Designing a minibinder against a Blautia chemotaxis protein

The target is a chemotaxis protein from Blautia, possibly a single domain of it: MTCMDLGETQRTAVLLEKQAGTLRTLSAELEEISRTLKRNETLLQAGTSVEKEAGTLAELSYIAGQMGRALEMAAVYEQQAEKRVTEQYEGSGRNYTAPETVLVDCAAWEHLPDDILIY

The starting design is a 65-residue minibinder: MAREIIREFVDQSIGFRRKLRRLRRRLRRNRSGSGELISIFLDFVEFVSEKIEKLEEIKEKLKKI

In silico complex, binder last:
Amino acid sequence: MTCMDLGETQRTAVLLEKQAGTLRTLSAELEEISRTLKRNETLLQAGTSVEKEAGTLAELSYIAGQMGRALEMAAVYEQQAEKRVTEQYEGSGRNYTAPETVLVDCAAWEHLPDDILIY
Amino acid sequence: MAREIIREFVDQSIGFRRKLRRLRRRLRRNRSGSGELISIFLDFVEFVSEKIEKLEEIKEKLKKI
Repeated sequence: MTCMDLGETQRTAVLLEKQAGTLRTLSAELEEISRTLKRNETLLQAGTSVEKEAGTLAELSYIAGQMGRALEMAAVYEQQAEKRVTEQYEGSGRNYTAPETVLVDCAAWEHLPDDILIY
Repeated sequence: MAREIIREFVDQSIGFRRKLRRLRRRLRRNRSGSGELISIFLDFVEFVSEKIEKLEEIKEKLKKI
């Protein structure tokens, strides 16, 4: 099991969302290239192959975005849990304790949609 | 030269589509809380980084056809 603290989780979520944007841009660029290639009948099959890859990139972009969102939501959930614990201690008059590093593995599963698991 | 570029593109596409299918299988097998999800996410980030890098290169070659 690889555990990430809250900061690593948030940074990974940002990276995944950035990757999703880059993949979407590349997908659009490949669609343009596909259309250009398809204007030449000799290159029609090549254009079709490029079009198929553009679709794969759009799928990959969706997956990356959903994974990033799942990590972000898991991080928010863990921050709210830590806030409730802190407020409980303040309300009781006890000394404060430092927040623990939060493991987000299981919470991320709850926020990952099923449709990224389908072929 | 056009044939070579297209062949390279198709080969890369097939390889990455195969890796994507394997990644999805890992997610399904681990959905019941095996504790591998974060490792799978990190492997996915690396996989995507590699794909972006290689695709940027071959995209420029495709534009010249």

The site is mostly helical. The binder's second helix lies along a nonpolar strip that includes target L16, L23, L26, L60 and M67, with Q19, E29 and E53 as polar partners. Its first helix runs from target A46 toward W109 and the target's tail. All structures and binding outcomes here are predictions, with no measurements behind them. Each trial mutates the binder and is compared with the incumbent, the best design so far.

Trial 1 makes L27E and E36G, and the predicted effect on binding is unfavorable. In the first helix, leucine 27 rests against target W109 and L117. Glutamate keeps only W109 and brings a negative charge near target E110, a plausible source of repulsion. The pose shifts, and binder R28 and R31 also lose target L117. Position 36 has no stable contact either way.

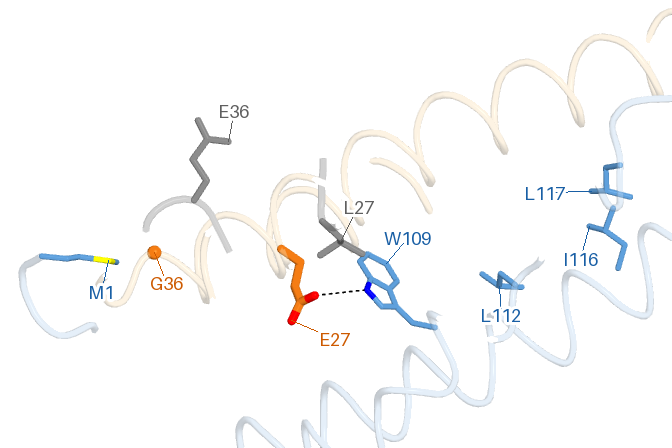
L27E and E36G are shown with target W109, L112, I116 and L117, with old side chains gray, new ones orange and target residues blue. In every panel, a dashed line is a polar contact in that particular model; the text counts only contacts that most of the models share.

Trial 2 makes S34G, L42K and K63R, and their computed effect on binding is favorable. In the second helix, leucine 42 only grazes target T12, whereas lysine forms a salt bridge with target E8. Arginine 63 keeps the lysine's contact with target I33 and adds a bridge to E29. Loop position 34 stays clear of the target. Charge pairing probably helps, though no mutation is isolated. All three pass into the new incumbent.

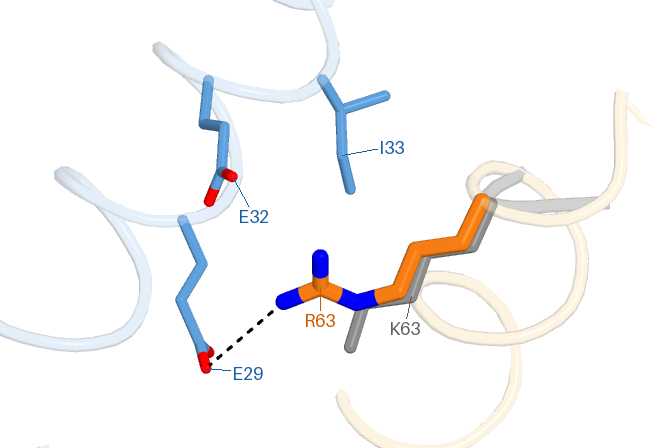
K63R is shown with target E29, E32 and I33.

Trial 3 makes S13D, I38L and V48L, and this binder is predicted to underperform the incumbent. Serine 13, in the first helix, hydrogen-bonds to target E53; aspartate replaces that bond with a likely repulsion between acids. The pose shifts, position 38 moves from target M4 to E8, T9 and T12, and position 48 keeps target Q19 and L23 but loses L60.

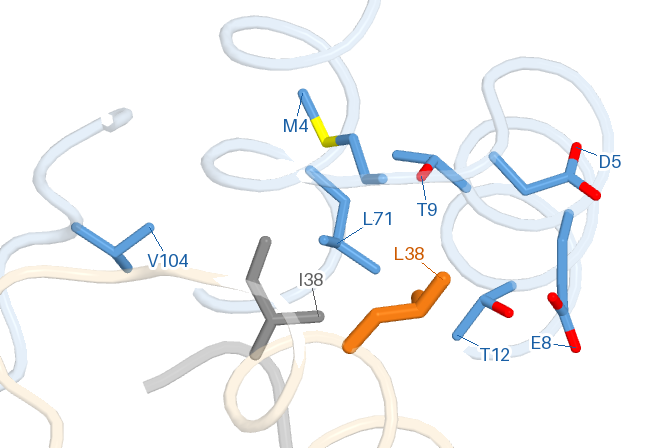
I38L is shown with target M4, E8, T9, T12 and L71.

Trial 4 makes R17Q and R24D, and the model expects binding to hold. In the first helix, position 17 trades a hydrogen bond to target T56 for contact with I116. Position 24 leaves target Y119 and hydrogen-bonds to W109. The pose shifts, so gains and losses may cancel. The incumbent stays.

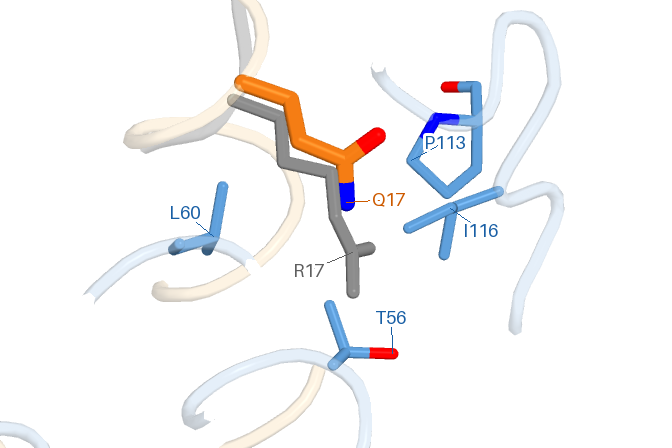
R17Q is shown with target T56, L60 and I116, with the old binder laid onto the new pose.

Trial 5 makes L27W and I38L, and the prediction for binding is favorable. Tryptophan 27 meets target C106, where leucine met W109 and L117. Leucine 38, early in the second helix, exchanges target M4 for E8, T12 and L71. Both new side chains may fit this end of the site better, but their contributions cannot be separated. Both are kept in the new incumbent.

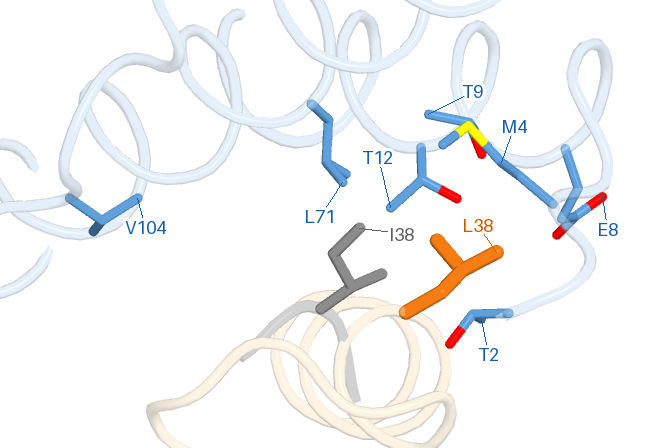
I38L is shown with target M4, E8, T12 and L71.

Trial 6 makes R17I and I52V, and their modelled effect on binding is strongly detrimental. Isoleucine 52, in the second helix, spans target T22, L23 and L26, while the shorter valine reaches only T22. Isoleucine 17 cannot hydrogen-bond to target T56 and lies against I63, L117 and Y119 instead. The pose shifts, pulling binder F9 off target V50 and E53. Either mutation could be responsible.

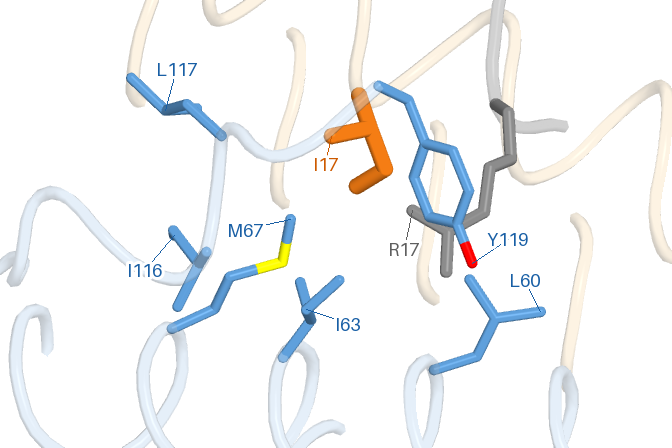
R17I is shown with target I63, L117 and Y119, with the old binder laid onto the new pose.

Trial 7 makes R17Q, F41M and V48L, and this binder is predicted to perform like the incumbent. Glutamine 17 exchanges target T56 and I116 for L117. In the second helix, methionine 41 keeps the phenylalanine's contacts with target M67 and L71 but loses L16, while leucine 48 adds target L60. These nonpolar replacements seem tolerated, but nothing is carried forward.

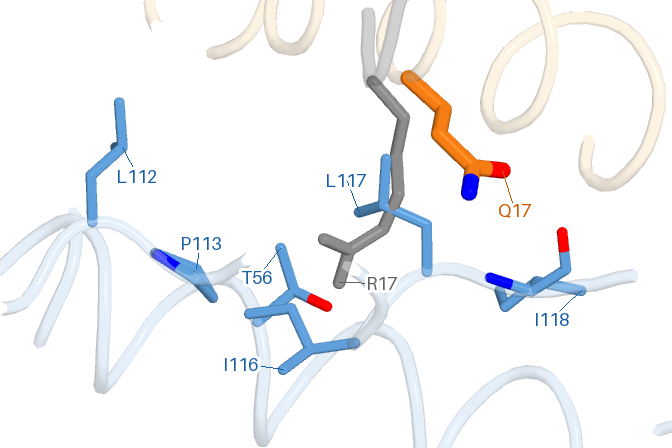
R17Q is shown with target T56, I116 and L117.

Trial 8 makes F41M, V48L and S49D, and the model expects binding to fall. Methionine 41 again loses target L16, and this time leucine 48 does not reach L60. Aspartate 49 preserves the serine's hydrogen bond to target Q19, but adds a charge beside the nonpolar strip. That makes S49D a suspect, although this design also differs from trial 7 in retaining R17.

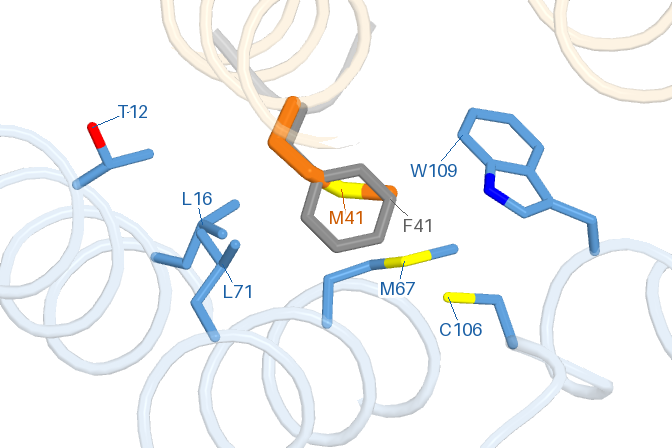
F41M is shown with target L16, M67 and L71.

Trial 9 makes R17V and I65M, and the prediction for binding is strongly unfavorable. Valine 17 loses target T56 and I116 and only brushes M67. At the binder's C-terminus, isoleucine 65 sits against target L37 and L43, which the more flexible methionine scarcely reaches. Loosening two separate parts of the interface may explain the size of the loss.

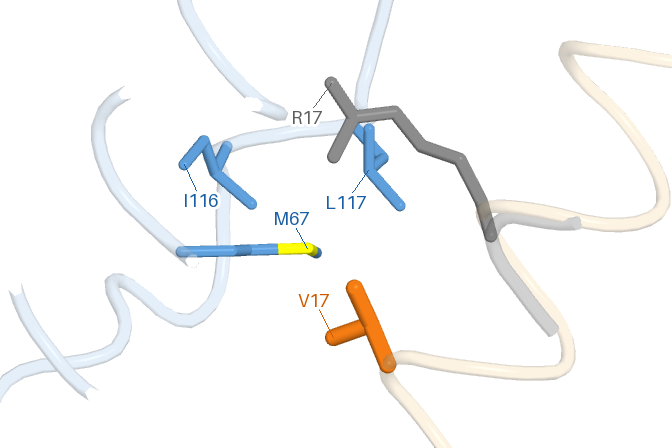
R17V is shown with target M67, I116 and L117, with the old binder laid onto the new pose.

Trial 10 makes R24K, F41L and V48I, and their computed effect on binding is detrimental. In the incumbent, arginine 24 lies against target W109 and forms a salt bridge with D114. Lysine keeps the bridge but trades W109 for a hydrogen bond to the L112 backbone. Leucine 41 loses target L16, isoleucine 48 keeps the valine's partners, and binder R17 loses target T56 and I116. Several small losses may be adding up.

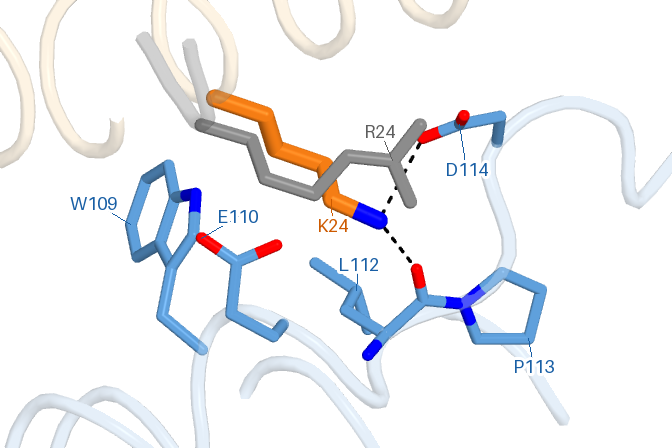
R24K is shown with target W109, L112 and D114.

Trial 11 makes R7K and K42R, and this binder is predicted to match the incumbent. Position 7, in the first helix, has no lasting contact with either side chain. Arginine 42 touches target E8 and T12 and bridges to E8 just as lysine does, suggesting that either long, positive side chain serves. The incumbent stays.

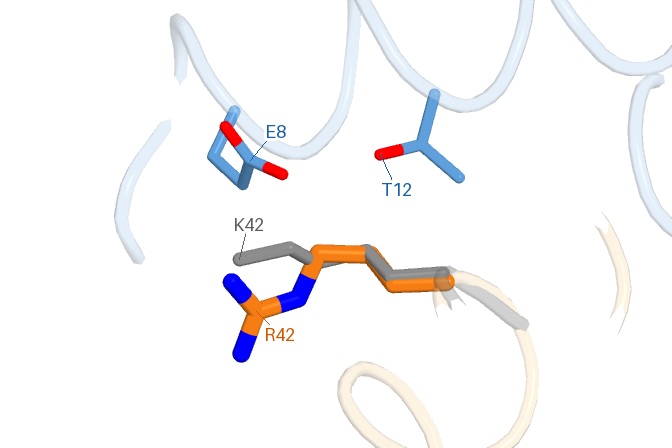
K42R is shown with target E8 and T12.

Trial 12 makes I52L and R63H, and the model expects binding to fall sharply. Leucine 52 is the same size as isoleucine but branches differently, and it keeps target T22 and L23 while losing L26. Histidine 63, shorter than arginine and mostly uncharged, retains target I33 but loses the bridge to E29. Both losses are plausible causes.

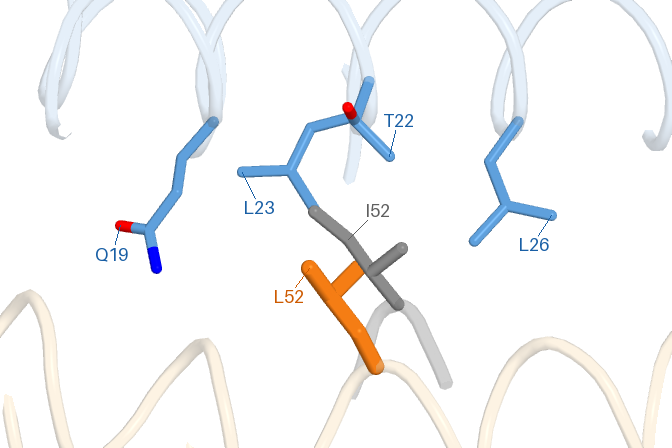
I52L is shown with target T22, L23 and L26.

Trial 13 makes R17Q and I65A, and the prediction for binding is strongly unfavorable. Glutamine 17 loses the bond to target T56 and only skims D115, I116 and L117. Alanine 65 is too short to reach target L37 and L43. Since R17Q appears in the neutral trials 4 and 7, the lost terminal contact is the likelier cause.

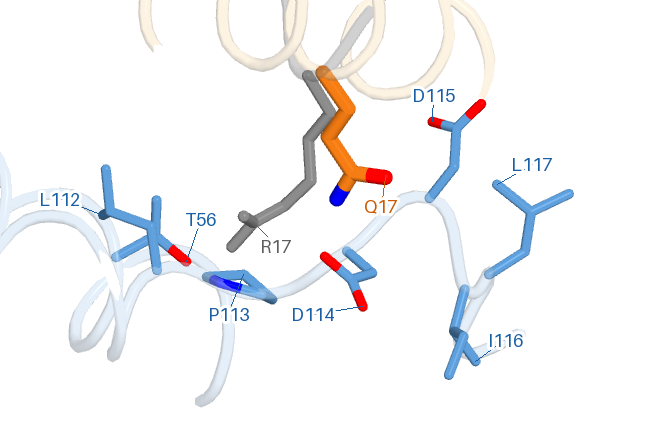
R17Q is shown with target T56, D115, I116 and L117.

Trial 14 makes F9E, G35S and F44L, and their modelled effect on binding is detrimental. Phenylalanine 44, in the second helix, nestles among target L16, L60, I63, A64, M67 and W109; the smaller leucine retains only L16 and M67. In the first helix, glutamate 9 loses target V50 and places its charge near E53. Serine 35, in the loop, grazes target T2. Poorer filling and repulsion probably both contribute.

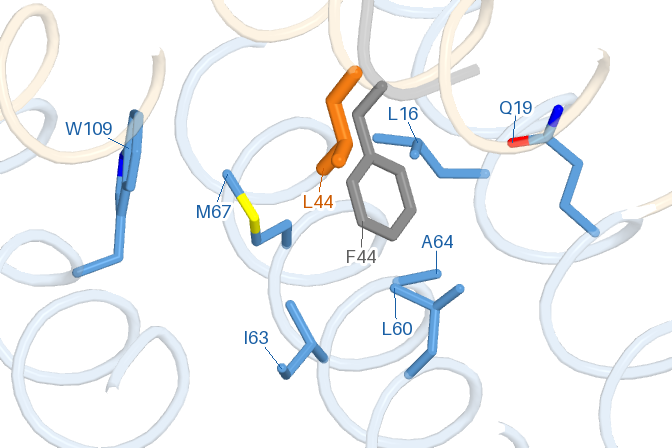
F44L is shown with target L16, L60, I63, A64, M67 and W109.

Trial 15 makes I52K and L55M, and this binder is predicted to fall far short of the incumbent. Lysine 52 brings a charge to a largely nonpolar patch and makes only glancing contact with target T22, L23 and L26. One turn along, methionine 55 keeps target L57 but exchanges L26 for E53. As with valine and leucine at 52, a weaker hold on target L26 accompanies a large predicted loss.

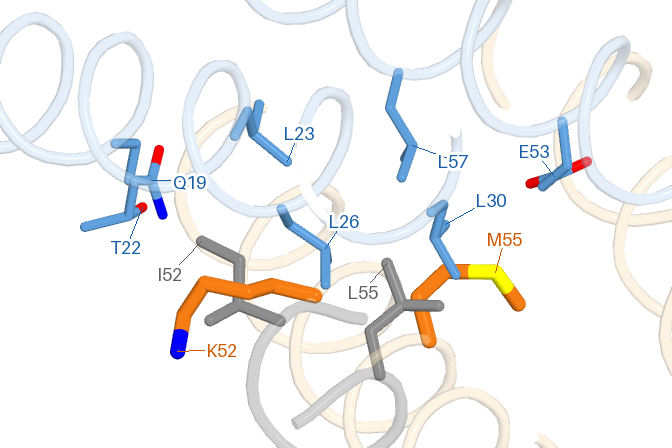
I52K and L55M are shown with target T22, L23, L26, E53 and L57.

Trial 16 makes R24W and L38F, and the model expects binding to drop steeply. Tryptophan 24 gives up target W109 and the D114 bridge for contact with P113. Phenylalanine 38 keeps target L71 but turns from E8 and T12 to M4. Binder L23 and W27 also lose target W109 and C106, respectively, suggesting that the added bulk unsettles this end of the interface.

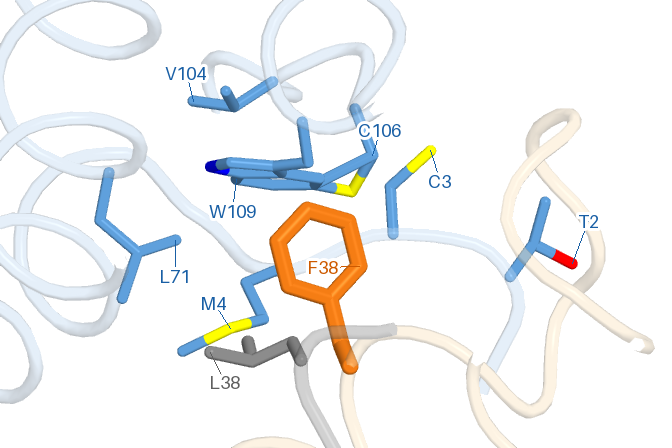
L38F is shown with target M4, L71, C106 and W109.

Trial 17 makes R3K, R24S and V48A, and the prediction for binding is strongly unfavorable. Position 3 stays out of contact. Serine 24 reaches neither target W109 nor D114, and alanine 48 loses target L23 and hardly meets Q19. Both shortenings probably cost something, although the neutral R24D trial, on an earlier incumbent, suggests arginine is not always needed.

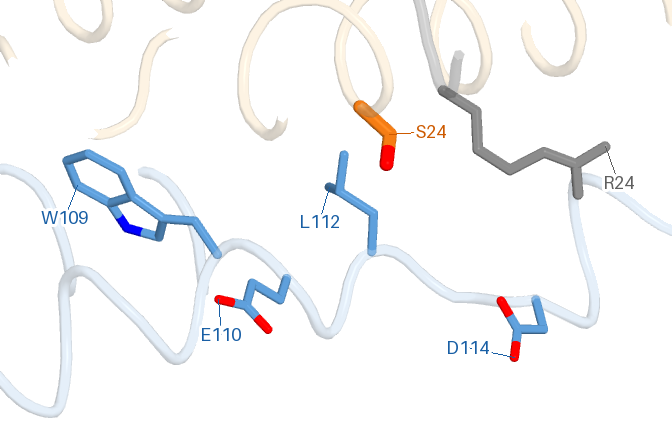
R24S is shown with target W109 and D114.

Trial 18 makes R17Q and V48L, and their computed effect on binding is neutral. Glutamine 17 replaces its contacts with target T56 and I116 with a hydrogen bond to the L117 backbone. Leucine 48 adds target L60, while binder F16 loses it. The outcome matches trial 7, so F41M appears to make little difference alongside this pair. Neither mutation is kept.

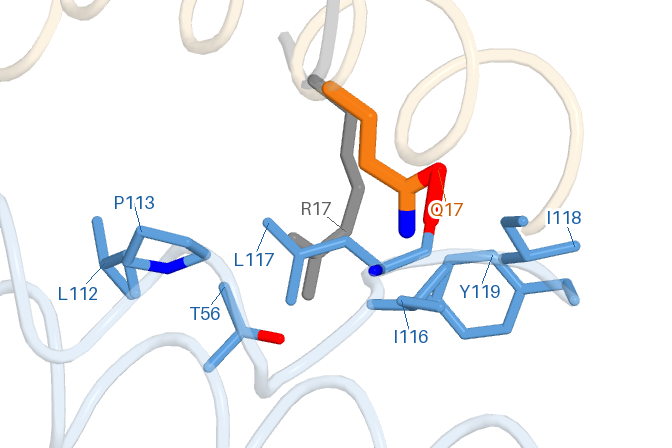
R17Q is shown with target T56, I116 and L117.

The best design overall comes from trial 5. It carries L27W, S34G, I38L, L42K and K63R, has a confidently modelled interface, and is predicted to bind far better than the start: MAREIIREFVDQSIGFRRKLRRLRRRWRRNRSGGGELLSIFKDFVEFVSEKIEKLEEIKEKLRKI

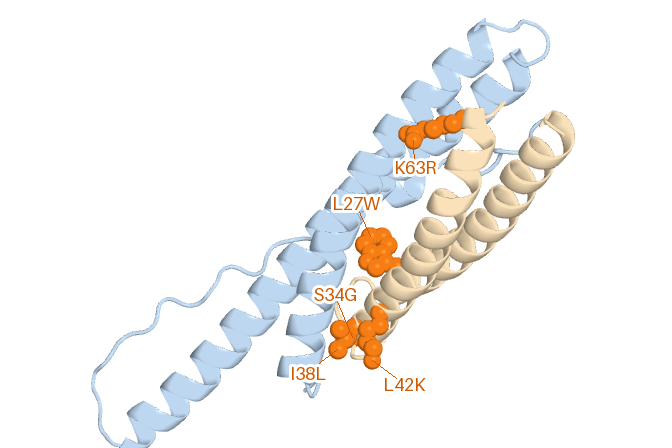
The final complex is shown with the target pale blue, the binder pale orange and the side chains that differ from the start as orange spheres.

The predictions favor a nonpolar face on the binder's second helix, though every lesson here is inferred from combined mutations. Binder F44 fills the pocket around target L60 and M67, I52 and L55 cover target L26, and I65 covers target L37 and L43. Every replacement at 52 or 65 accompanies a large predicted loss. Position 48 accepts valine or leucine, and 41 phenylalanine or methionine. Tryptophan 27 and leucine 38 are favored as a pair.

Around this core, the predictions favor positive side chains facing the target's acids: lysine or arginine at binder 42 for target E8, arginine at 63 for E29, and, less certainly, arginine at 24 for D114. Binder 17 does best with a long polar side chain, arginine or glutamine, and the small, uncharged serines at 13 and 49 suit target E53 and Q19. They disfavor acids at binder 9, 13 or 27, near target E53 and E110, as well as shrinking the core side chains or placing aromatic rings at 24 and 38 together.